The surface this nanobody covers is mostly helical: an aromatic, leucine-bearing stretch near the target's N-terminus and an arginine-rich patch from further along the chain. The target is a methyltransferase domain-containing protein from an Acidimicrobiia bacterium. Every structure here, and every gain or loss of binding, is computed rather than measured.

Target: MDTQPWSRFRAGLYSILFRAPKTNRLLVDLAGLSPADRVLDIGCGPGAAVRMAAEVAAESVGVDRADPMIDIARRRSRGLGNVRFEVGSAEALPFPDGAFTIVLAAHSFHHWEDRRAGLAEVARVLADGGRLLILEQYGKKHGLNDAQAATVQADMEELGFGGVKPAKHDKQLLISGDAGP

Starting nanobody: QVQLQESGGGLVQAGGSLRLSCAASGGTFVILAMGWFRQAPGKEREFVAASIVANGKTYYADSVRGRFTISRDNAKNTVYLEMNSLKPEDTAVYYCAAWATPVDSQDDNLLDTFWGQGTQVTVSS

Numbering is sequential along each chain, without an antibody scheme. All mutations are in the nanobody, and each candidate is compared with the parent, the best design so far.

Problem: What happens with phenylalanine in place of Ile52 in CDR2 and isoleucine in place of Asn109 in CDR3?

Solution: The pair is predicted to weaken binding. Phe52 keeps the isoleucine's contacts with target Phe9, Gly12 and Leu13 and adds Ile16, while residue 109 trades target Phe18 for Leu17. Elsewhere, the binder loses some packing against Leu13 and Pro46. Neither mutation can be blamed separately.

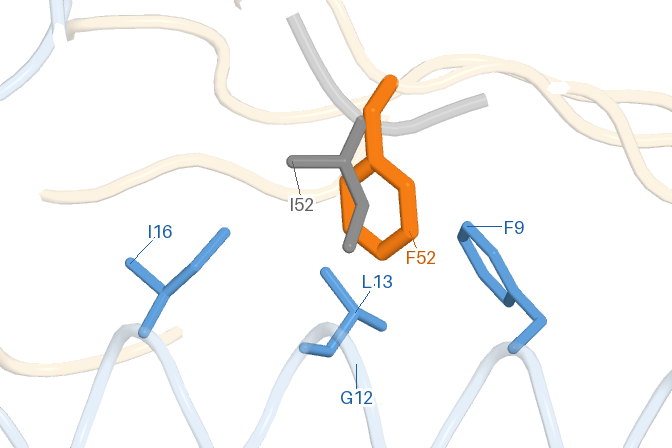
Phenylalanine in place of Ile52, with the old side chain gray, the new one orange, and target Phe9, Gly12, Leu13 and Ile16 blue. Each close-up shows one of several predicted models, with close polar atoms joined by dashes; the text goes by what most predictions agree on, which may be fewer bonds.

Problem: What does tryptophan in place of Gly27 do in CDR1?

Solution: Predicted binding stays about the same. The glycine only grazes target Arg75, and the large ring finds no lasting partner.

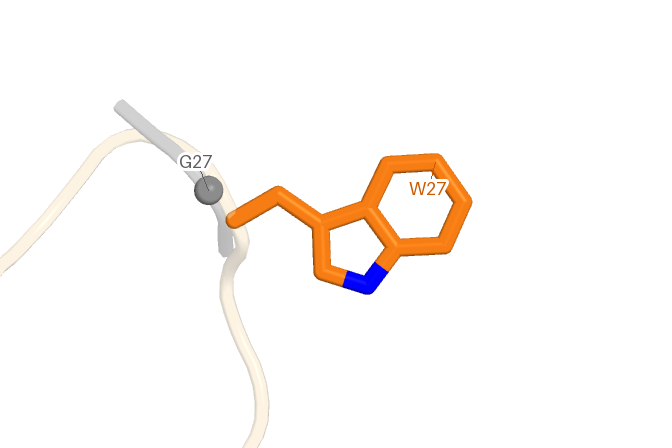
Tryptophan in place of Gly27, with no target residue close enough to draw.

Problem: And arginine in place of Gly27?

Solution: No appreciable change in binding is predicted. Arginine also makes no stable contact, suggesting that this position lies outside the useful interface.

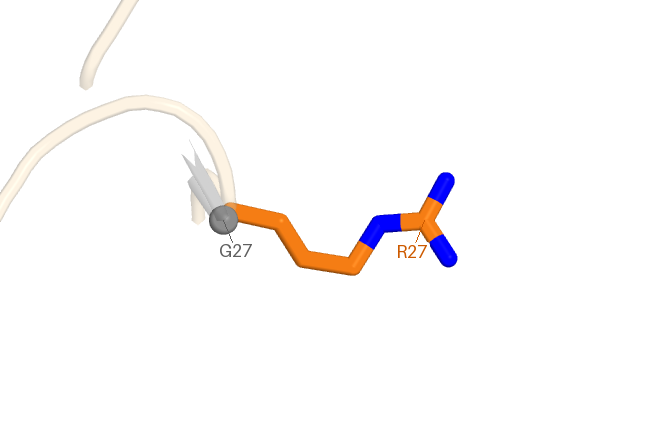
Arginine in place of Gly27, with no target residue near enough to show.

Problem: How does serine in place of Asp104 in CDR3 fare?

Solution: It leaves predicted binding essentially unchanged. The aspartate's salt bridge with target Arg78 disappears, and serine forms nothing lasting. Perhaps water competes for that charge pair, making it worth little.

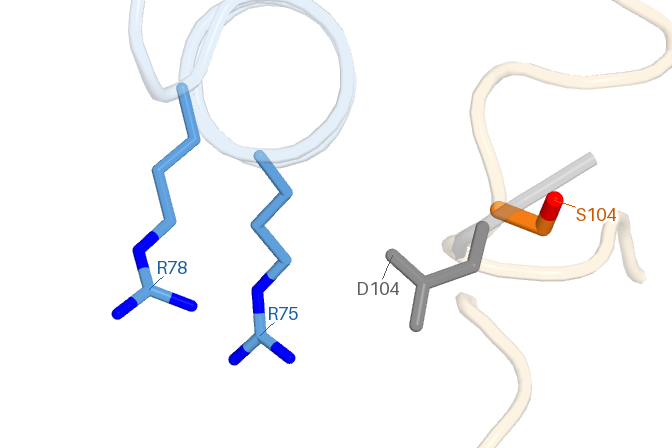
Serine in place of Asp104, with target Arg75 and Arg78.

Problem: What follows from phenylalanine in place of Val30 in CDR1?

Solution: This mutation is predicted to strengthen binding. Valine rests against target Pro68 and Ile72, whereas the ring spans Asp71, Ile72 and Arg75. It probably covers more of this helix, including the arginine's aliphatic stem, although binder Thr101 loses touch with Ile72. Phe30 joins the parent.

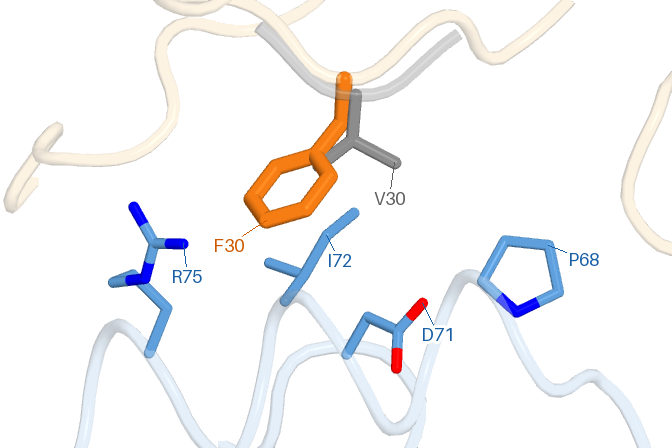
Phenylalanine in place of Val30, with target Pro68, Asp71, Ile72 and Arg75.

Problem: What about threonine in place of Asp107 and isoleucine in place of Leu110, both in CDR3?

Solution: Together they are predicted to weaken binding. Before and after, residue 107 just brushes target Arg76 and residue 110 just brushes Phe18, so the contacts do not explain the loss.

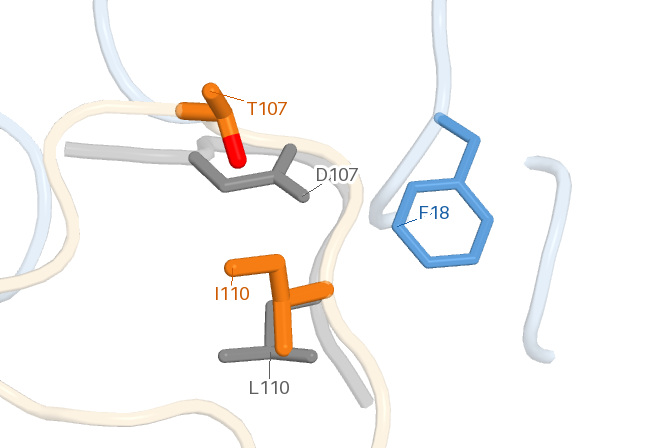
Isoleucine in place of Leu110 and threonine in place of Asp107, with target Phe18.

Problem: What is the effect of arginine in place of Asn55 in CDR2?

Solution: The prediction is stronger binding. Asparagine hardly reaches target Ile16. Arginine lies against Ile16 and Met69, hydrogen-bonds to the Leu17 backbone and forms a salt bridge with Asp64. Its long stem and charged tip seem to suit a greasy approach to an acidic residue. Binder Phe37 and Phe47, in the framework, also gain contact with target Phe9. Arg55 is carried forward.

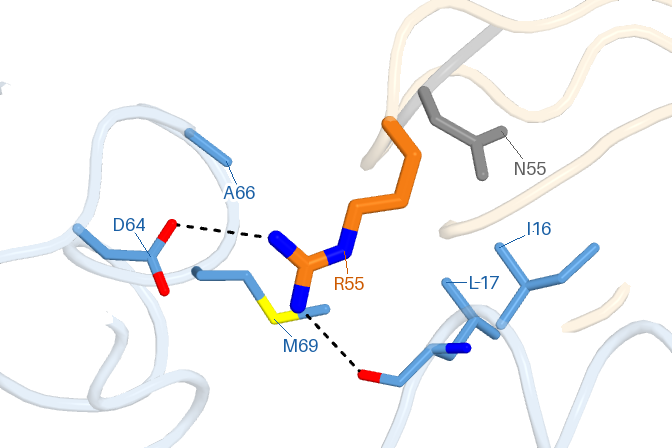
Arginine in place of Asn55, with target Ile16, Leu17, Asp64, Ala66 and Met69.

Problem: How does the parent respond to glycine in place of Asn109?

Solution: Binding is predicted to weaken. In this parent, the asparagine hydrogen-bonds to target Tyr14 and the Arg19 backbone while nestling against Tyr14, Phe18 and Pro21. Glycine only skims Tyr14 and Phe18, and the missing bonds and packing likely account for the loss.

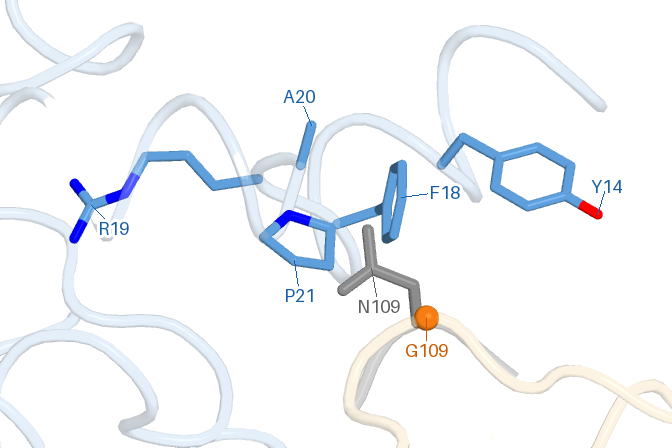
Glycine in place of Asn109, with target Tyr14, Phe18, Arg19, Ala20 and Pro21.

Problem: What do glutamate in place of Trp99 and glutamate in place of Asp108 do in CDR3?

Solution: They are predicted to weaken binding greatly. Trp99 sits against target Phe9 and Leu13. Glu99 gains a hydrogen bond to Trp6 and a salt bridge with Arg10, but abandons Phe9 and brings charge into a hydrophobic patch. Glu108 keeps neither Asp108's salt bridges with target Arg51 and Arg76 nor its packing against Pro46 and Ala48, despite carrying the same charge. Either mutation could be costly.

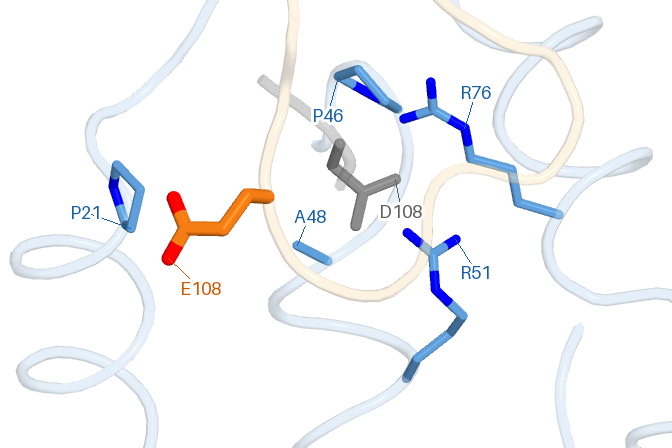
Glutamate in place of Asp108, with target Pro21, Pro46, Ala48, Arg51 and Arg76.

Problem: What comes of tyrosine in place of Phe30 in CDR1 and valine in place of Leu111 in CDR3?

Solution: Weaker binding is predicted. Tyr30 retains target Asp71 and Ile72 but loses Arg75. Leu111 touches target Leu13, Tyr14, Leu17 and Phe18 and makes a backbone hydrogen bond to Arg10, whereas the shorter valine keeps only Phe18. That lost packing is a plausible cause, though tyrosine may contribute.

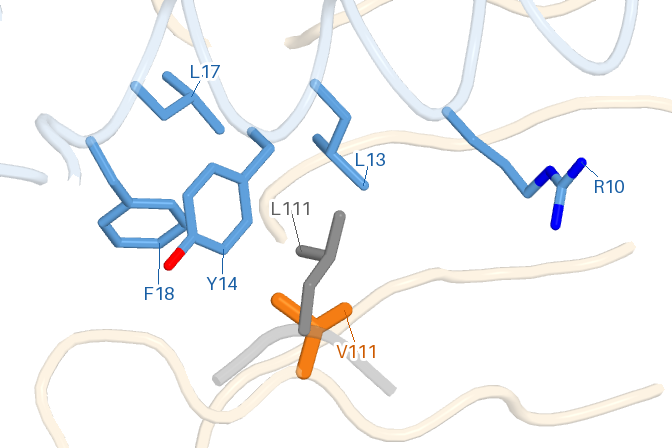
Valine in place of Leu111, with target Arg10, Leu13, Tyr14, Leu17 and Phe18.

Problem: How do aspartate in place of Arg55 and arginine in place of Asn109 fare?

Solution: This candidate is predicted to weaken binding. Asp55 scarcely meets target Ile16, losing Met69, the Leu17 hydrogen bond and the bridge to Asp64, whose charge it now shares. Arg109 lies along target Phe18, Ala20 and Pro21 without either of the asparagine's hydrogen bonds. Both losses may matter.

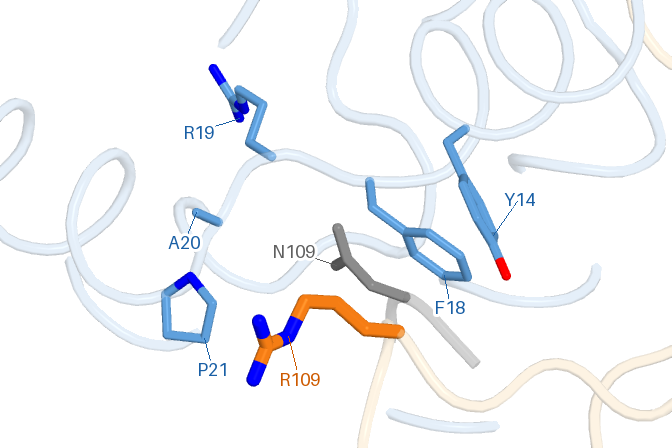
Arginine in place of Asn109, with target Tyr14, Phe18, Arg19, Ala20 and Pro21.

Problem: What does tryptophan in place of Val103 do in CDR3?

Solution: Binding is predicted to hold roughly steady. Both residues lean on target Arg75, and Trp103 adds a backbone hydrogen bond to Arg76. The larger ring finds no new packing partner, and contacts elsewhere are both gained and lost.

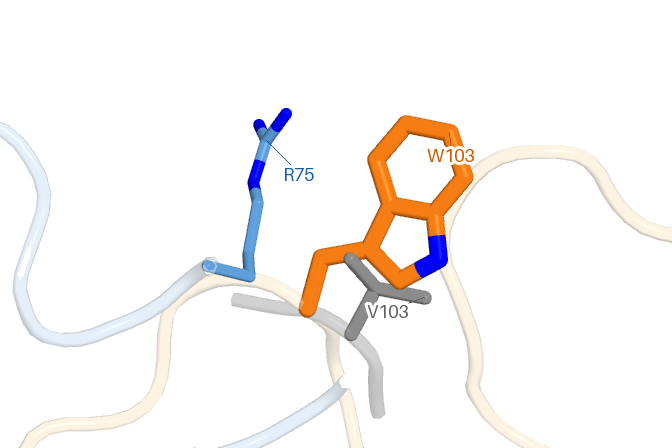
Tryptophan in place of Val103, with target Arg75.

Problem: What about lysine in place of Asn109?

Solution: Lysine is predicted to weaken binding. It still touches target Tyr14 and Pro21, with a backbone hydrogen bond to Tyr14, but loses Phe18 and the bond to Arg19. A compact amide that both donates and accepts hydrogen bonds appears to fit this spot better.

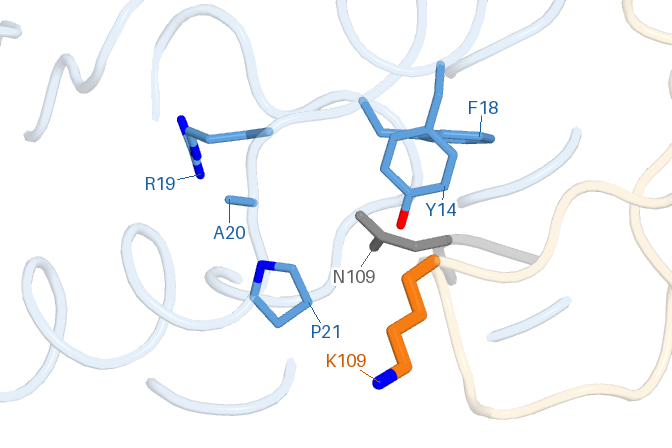
Lysine in place of Asn109, with target Tyr14, Phe18, Arg19, Ala20 and Pro21.

Problem: What happens with valine in place of Ala50 in CDR2 and threonine in place of Ser105 in CDR3?

Solution: The pair is predicted to strengthen binding. Valine, like alanine, meets target Phe9, perhaps more snugly, and binder Ile52 gains contact with target Leu17. Thr105 gives up the serine's backbone hydrogen bond to target Arg76 and only grazes it. Credit cannot be divided, and both mutations enter the parent.

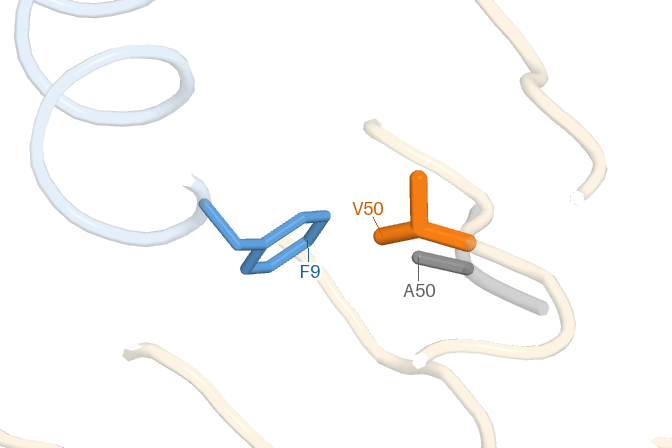
Valine in place of Ala50, with target Phe9.

Problem: What follows from valine in place of Leu32 in CDR1 and glutamine in place of Thr105 in CDR3?

Solution: The combination is predicted to weaken binding. Leucine reaches target Leu17 and Phe18, but valine reaches only Leu17. Gln105 gains packing and a backbone hydrogen bond with target Arg76, while binder Phe30, Arg55 and Asp108 each lose a contact. The thinner packing may outweigh that gain.

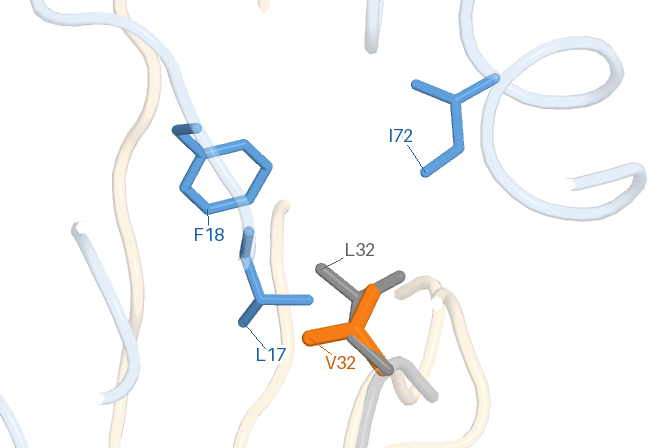
Valine in place of Leu32, with target Leu17, Phe18 and Ile72.

The best design overall carries Phe30, Val50, Arg55 and Thr105. It is predicted to bind far more strongly than the starting nanobody, and its interface is modelled with confidence.

Final nanobody: QVQLQESGGGLVQAGGSLRLSCAASGGTFFILAMGWFRQAPGKEREFVAVSIVARGKTYYADSVRGRFTISRDNAKNTVYLEMNSLKPEDTAVYYCAAWATPVDTQDDNLLDTFWGQGTQVTVSS

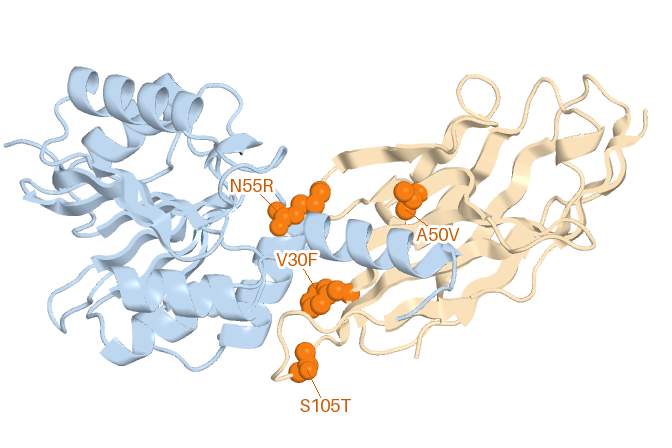
The final complex, with the target pale blue, the binder pale orange and the side chains that differ from the start as orange spheres.

What does this target want from a binder? The predictions favor hydrophobic cover over its Phe9, Leu13, Ile16, Leu17 and Phe18, supplied by binder Leu32, Val50, Ile52, Trp99, Leu111 and the framework phenylalanines. They also favor phenylalanine at binder position 30, against the helix bearing target Ile72.

Polar contacts appear to need the proper reach: binder Arg55 for target Asp64, binder Asp108 for target Arg51 and Arg76, and binder Asn109 for target Tyr14 and the Arg19 backbone. The changes tried at binder positions 27, 103 and 104 make little predicted difference. The predictions argue against replacing Asn109 and, from paired mutations only, against shortening Leu32 or Leu111, lengthening Asp108, or putting an acid at binder position 55 or 99.